The target is the bacterial small ribosomal subunit protein uS15.

Target sequence: MLTKEEKNVIIQKFGKDQKDTGSTQVQVAILTKRISELTAHLKLNKGDAVAKRSLTELVGKRHALLSYLEKNDHEAYVALIDSLKLRK

Starting binder: SEEEELDETEKEIDNIEDFFENNKDDLSVKTLLIIAIILLDEAIDLVERLIEDDDDDEEIDERILEMIDKSLDQVEKILDQVVAKAEEEASQ

Co-folded model of the target and the binder:
Amino acid sequence: MLTKEEKNVIIQKFGKDQKDTGSTQVQVAILTKRISELTAHLKLNKGDAVAKRSLTELVGKRHALLSYLEKNDHEAYVALIDSLKLRK
Amino acid sequence: SEEEELDETEKEIDNIEDFFENNKDDLSVKTLLIIAIILLDEAIDLVERLIEDDDDDEEIDERILEMIDKSLDQVEKILDQVVAKAEEEASQ
């Protein structure tokens, strides 16, 4: 789980950039770290209540990031999906 | 089948890796972030599979964990590139 200090380090490192991309950078970095921590936990303790709660939070944050893409960069997102032969 | 879906997901992760590595100097910060978000979406889907499968095959579980690690490693590389491009632009 990200500590307040780890979150602040990420915000300082990535949050100094352009207004729109800086916020997205920070969210991507935080989400990456959270997934990494949950994965490490699952290697030890699969399927417990803490893991299921963390998953629910990750799904919510993913939805926010995907909504951002649809609103701001939909054409780029669709073009990348097509170019990379992704299922969506 | 689960193996067919994992095969397709792994192919997608590999395609993104190849695209990034072949084009990273030319990709905009916005494009880099879009592919990072796609990789995170894939990683979260894999975590969901790992948590929700009660009758786990250890080989499948280890494969899923490796795919998550690969996807996250790729996101970290993409974020490094985003930082590098932001610093380059700030110096102009």

Nothing here was measured: every structure and outcome is a computed prediction.

Problem: Would replacing the starting design with its N15R variant improve predicted binding?

Solution: Yes, an improvement. In binder helix 1, N15 hydrogen-bonds to the backbone of target L84. The longer arginine also reaches the backbone of K85, which may secure the target's tail. This design becomes the incumbent, the best so far and the base for further swaps.

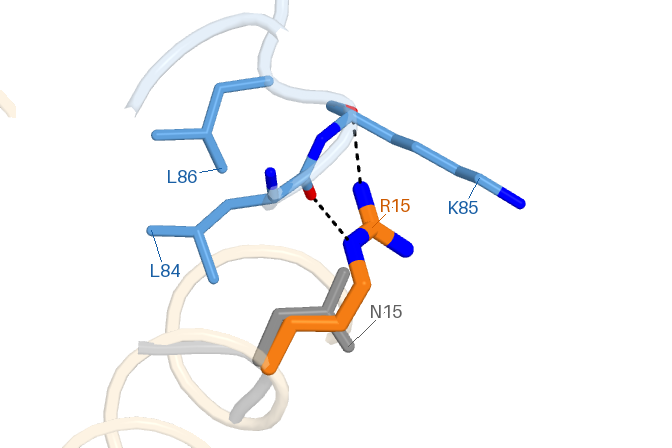
N15R beside target L84, K85 and L86, with the old side chain gray, the new one orange and target residues blue. These views use one predicted model apiece and draw its polar contacts as dashes; the description keeps to bonds found in a majority of the models.

Problem: Might L33H/L40F/I44F be expected to bind more poorly than the incumbent?

Solution: Yes, much poorer binding is expected. In helix 2, H33 hydrogen-bonds to target Q25 but gives up leucine's contacts with T21 and T24. F40 adds target I35 and L65, while F44 trades L31 for V59. Neighboring binder residues lose contacts, so the rings may crowd the interface, though no swap can be singled out.

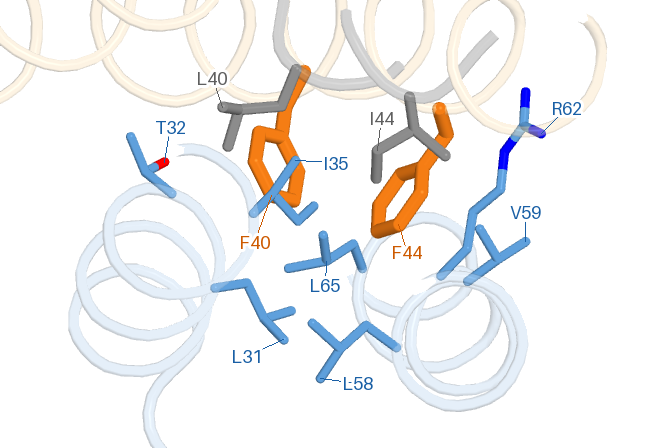
I44F and L40F among target L31, I35, L58 and R62.

Problem: Does I38Q/E48Y/E76D compromise predicted recognition of the target?

Solution: Yes, severely. In helix 2, Q38 keeps target L86 but loses Y77 and I81, plausibly because an amide suits that hydrophobic patch poorly. Y48 adds target V59 and a hydrogen bond to T56, while the shorter D76 in helix 3 only grazes T32. Their separate effects are unknown.

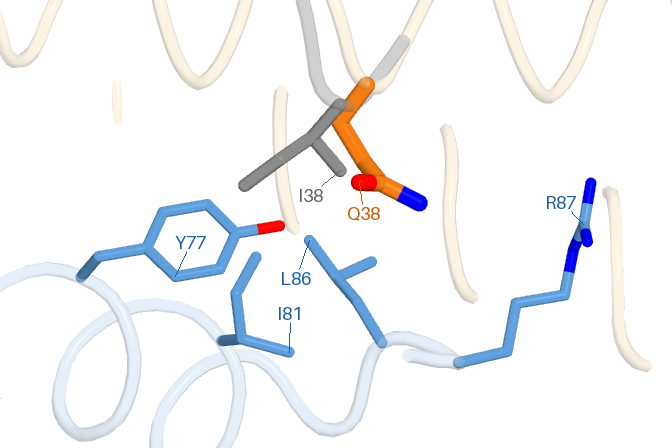
I38Q near target Y77, I81 and L86.

Problem: Is E12N/I44V/L65F worth making?

Solution: Probably, yes: a gain in binding is predicted. In helix 1, N12 gives up a salt bridge to target R87 but keeps the hydrogen bond to its backbone. The smaller V44 releases target L31 while retaining I35, L58 and R62. In helix 3, F65 extends leucine's contact with target K43 to T39 and L42, perhaps burying more nonpolar surface. The backbone of binder D41 also gains a hydrogen bond to R62. The swaps share the credit and join N15R in the new incumbent.

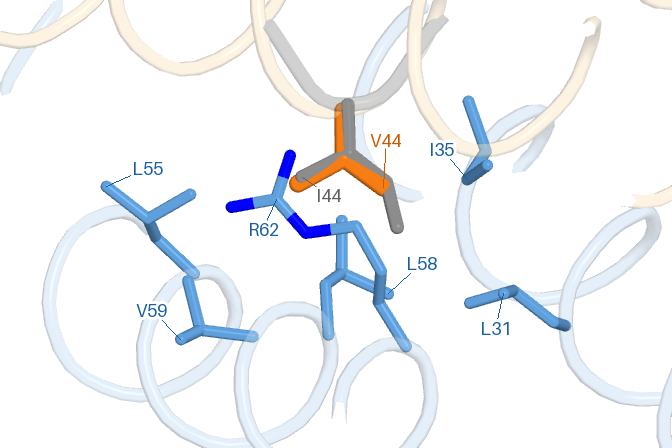
I44V among target L31, I35, L58 and R62.

Problem: Say what I37L does to the modelled interaction.

Solution: It loosens it greatly. Either side chain at this helix 2 position meets target V28, L65 and L69, although binder I34 loses touch with D73. The contacts hardly explain the drop; isoleucine's branching may simply fit better.

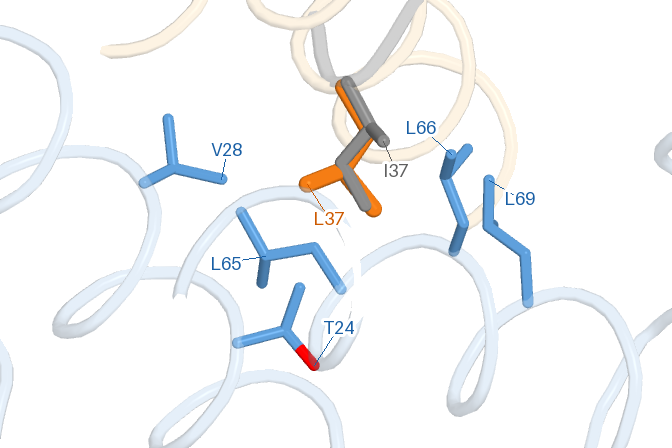
I37L near target V28, L65 and L69.

Problem: Would replacing the incumbent with E8D/I51W/D69E improve predicted binding?

Solution: No, a large setback. D8 in helix 1 and E69 in helix 3 preserve salt bridges to target R87 and K43, respectively. W51, late in helix 2, spreads onto target G47 and D48, while binder D41 loses its hydrogen bond to R62 and V44 leaves L58. The bulky indole may shift the helix, but it is not tested alone.

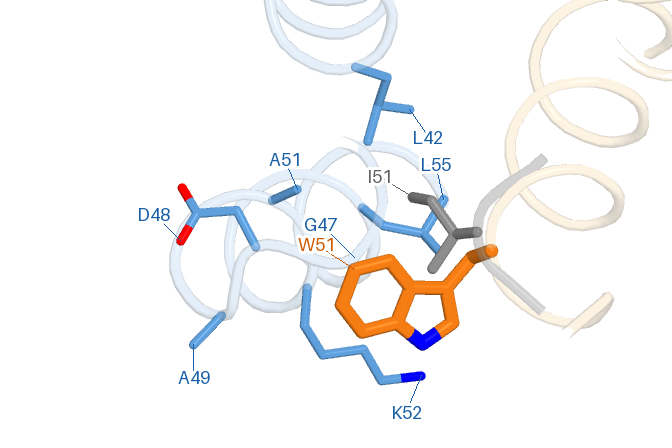
I51W near target L42, G47, D48 and L55.

Problem: Might D41Y be expected to bind more poorly?

Solution: Yes, far more poorly. Tyrosine in the middle of helix 2 touches target R62 and L66, but aspartate's salt bridge and backbone hydrogen bond to R62 vanish. Binder D45 also loses its bridge to R62, suggesting that the ring disrupts the whole polar cluster.

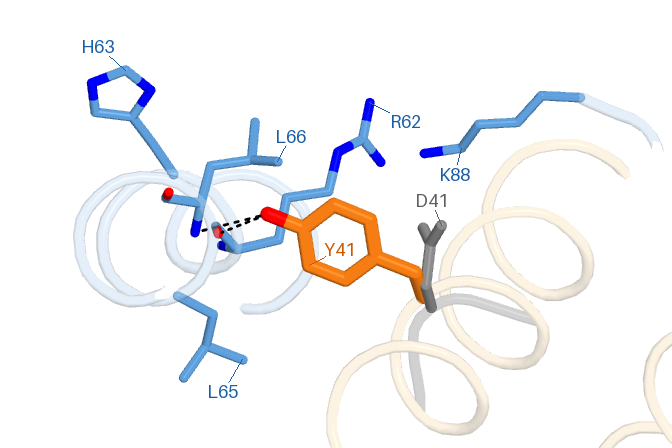
D41Y beside target R62 and L66.

Problem: Does R15Y/D41E/V47I compromise predicted recognition?

Solution: Yes, badly. Y15 loses arginine's hold on target K85 and L86. E41 remains acidic yet forms neither the salt bridge nor the hydrogen bond to R62, hinting that length matters here. I47 in helix 2 moves from target L38 to L55. Any of these could contribute.

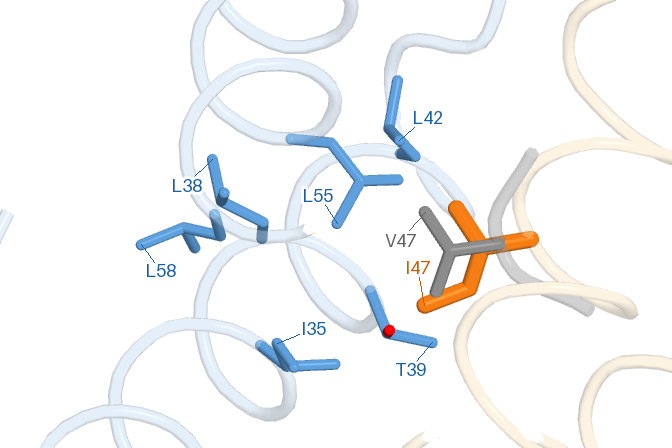
V47I near target L38 and L55.

Problem: Is E48R worth making?

Solution: Not for binding; no change is expected, and the incumbent stays. Both residues rest against target L55 from helix 2, probably through their carbon stems, which would explain why reversing the charge matters little.

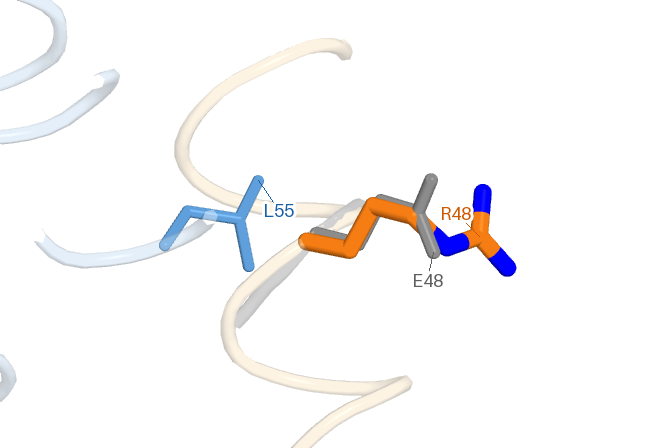
E48R beside target L55.

Problem: Say what I38Y does to the modelled interaction.

Solution: It loosens it. Tyrosine keeps target Y77 and L86 and adds I81, while binder I34 loses D73. Together with the glutamine design, this suggests that the patch prefers a compact, fully nonpolar side chain.

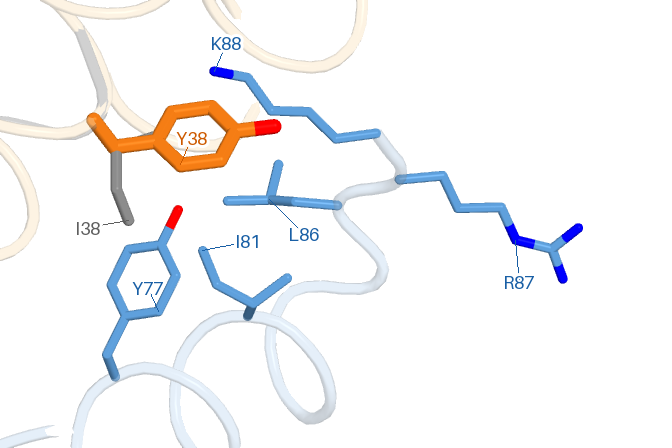
I38Y among target Y77, I81 and L86.

Problem: Would replacing the incumbent with E42T improve predicted binding?

Solution: No, it is a lateral change and is not kept. Neither residue at this helix 2 position makes lasting contact with the target, so there is apparently little to gain or lose.

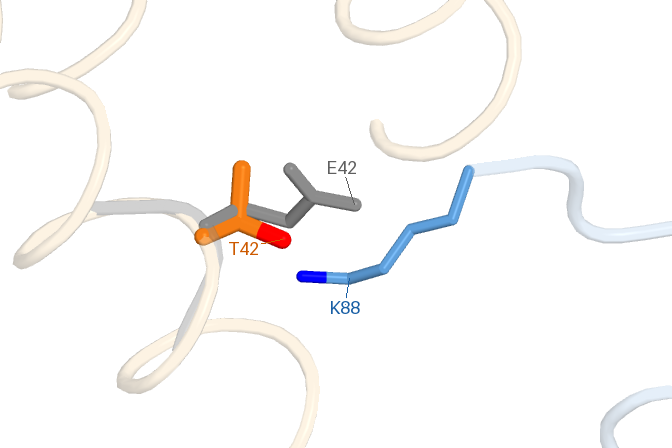
E42T with target K88.

Problem: Might A36P be expected to bind more poorly?

Solution: Yes, much more poorly. Proline presses on target V28, which alanine only brushes, but it lacks the backbone NH that a helix needs. Distortion of helix 2 could explain why, over in helix 1, N12 and R15 lose their hydrogen bonds to the target's tail.

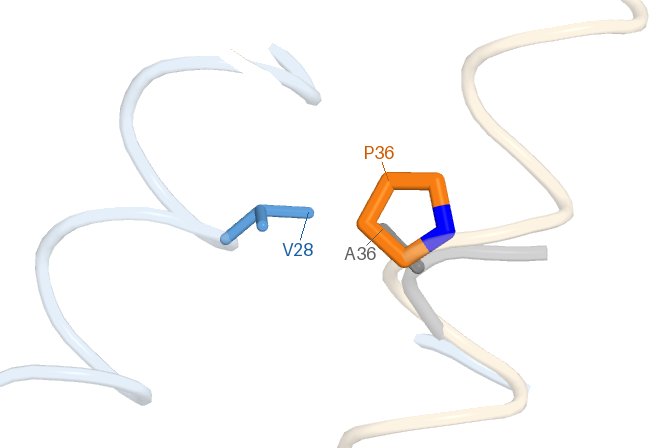
A36P beside target V28.

Problem: Does N12D/I60E/A86E compromise predicted recognition?

Solution: No, recognition is essentially unaffected, and the incumbent stays. Like asparagine, D12 contacts target L86 and the backbone of R87. In helix 3, position 60 remains clear of the target and E86 merely grazes Q25, so the added charges seem peripheral.

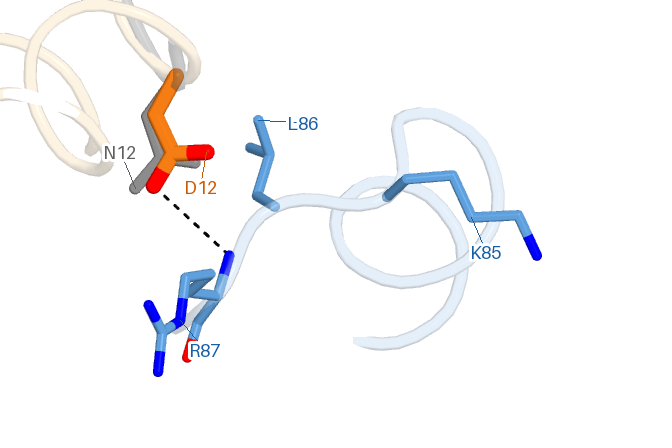
N12D near target L86 and R87.

Problem: Is D45E worth making?

Solution: Probably not; binding is predicted to fall sharply. The longer acid in helix 2 pairs with target K88 instead of R62, and binder D41 loses its backbone hydrogen bond to R62. Binder E48 picks up a bridge to that arginine, apparently a poor substitute for the original geometry.

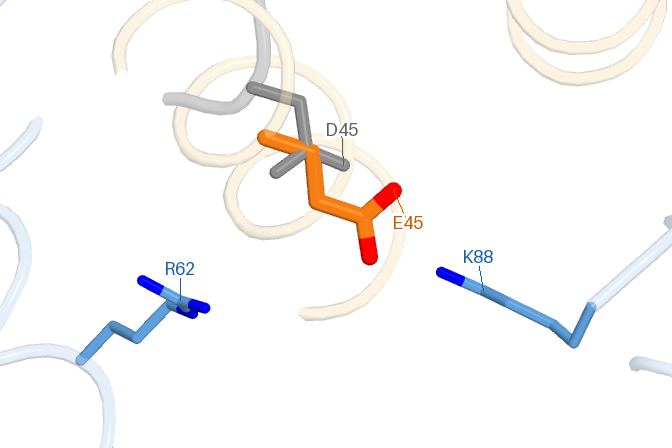
D45E with target R62 and K88.

Problem: Say what A86L does to the modelled interaction.

Solution: Nothing notable; the interaction holds, and the swap is not kept. Near the end of helix 3, leucine reaches target F14, which alanine does not. This rim contact may be too exposed to help.

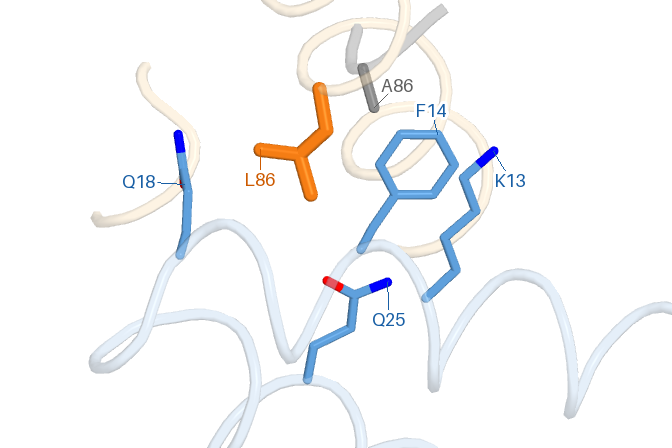
A86L near target F14 and Q25.

Problem: Would replacing the incumbent with R15E/L40Y/F65R improve predicted binding?

Solution: No, a large setback, with no reliable bound arrangement from which to read new contacts. The swaps reverse the charge beside the target's tail, put a bulky phenol where leucine meets target V28, L31 and T32, and replace the ring on target T39, L42 and K43 with a positive charge. Each could plausibly hurt.

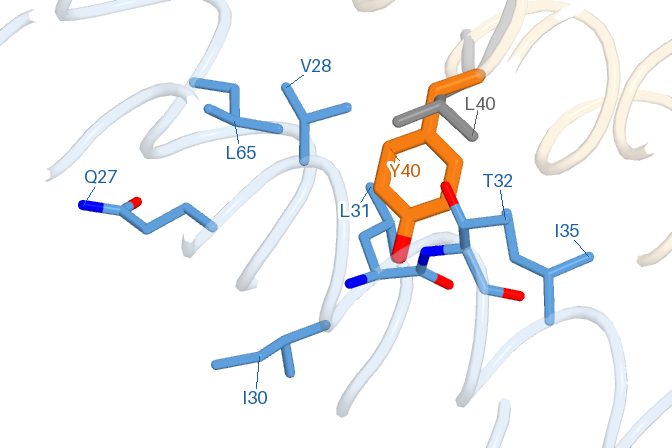
L40Y, laid onto the incumbent's pose, near target V28, L31 and T32.

Problem: Might N12W/L33N/A86W be expected to bind more poorly?

Solution: Yes, far poorer binding is expected. W12 abandons target L86 and R87 and only skims I81. N33 hydrogen-bonds to target Q25 but loses T21, as histidine did. W86 gains target F14, K16 and Q25, which apparently cannot offset the combined losses.

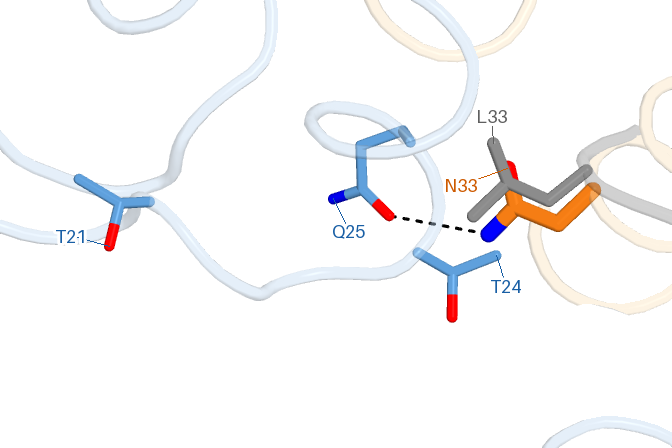
L33N near target T21, T24 and Q25.

Problem: Does V29I/L40V/D41S compromise predicted recognition?

Solution: No, recognition is about the same, and the incumbent stays. Along helix 2, I29 grazes target T21 as valine does, and V40 keeps L31 but loses V28 and T32. S41 gives up the salt bridge to R62 yet retains the backbone hydrogen bond. Since tyrosine and glutamate lose both, small size may matter more than charge here.

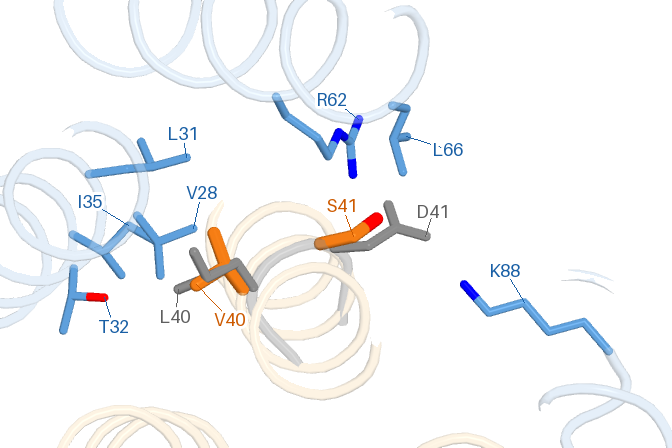
L40V and D41S near target V28, L31, T32 and R62.

The best design overall carries E12N/N15R/I44V/L65F. It is predicted to bind far better than the starting design, with a confidently modelled interface.

Final binder: SEEEELDETEKNIDRIEDFFENNKDDLSVKTLLIIAIILLDEAVDLVERLIEDDDDDEEIDERIFEMIDKSLDQVEKILDQVVAKAEEEASQ

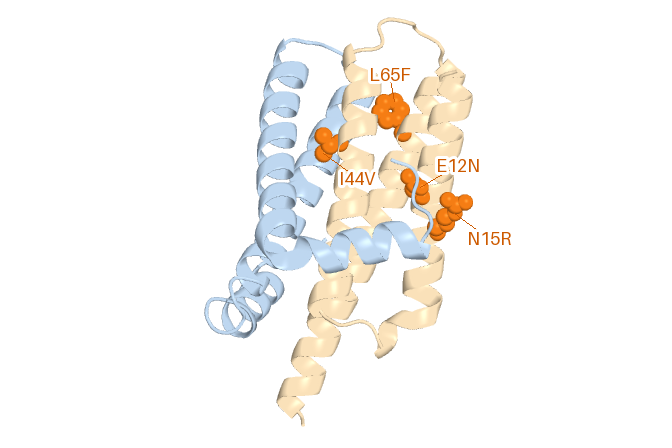
The final complex, with the target pale blue, the binder pale orange and side chains that differ from the start as orange spheres.

The predictions favor an unbroken helix 2 lined with modest aliphatic side chains. Binder L33, I34, I37, I38, L40, V44 and I51 cover the target from T21 and V28 to L55, L65 and Y77. Isoleucine is preferred at 37 and 38. Beside target R62, the favored pairing is a small residue at binder position 41, aspartate or serine, with aspartate at 45.

On the flanks, the predictions favor arginine at binder position 15 and asparagine or aspartate at 12, both hydrogen-bonding to the backbone of the target's tail. Helix 3 lays F65 against target T39 and L42, although that benefit is never isolated, and offers D61 and D69 to target K46 and K43. Binder positions 42, 48, 60 and 86 appear tolerant.

The predictions argue against proline within helix 2, longer side chains at 41 or 45, and tyrosine at 38. With less certainty, because the swaps come in groups, they also disfavor polar residues at 33 and large rings at 12, 40, 44 and 51. On this target, a close fit appears to count for more than extra contacts.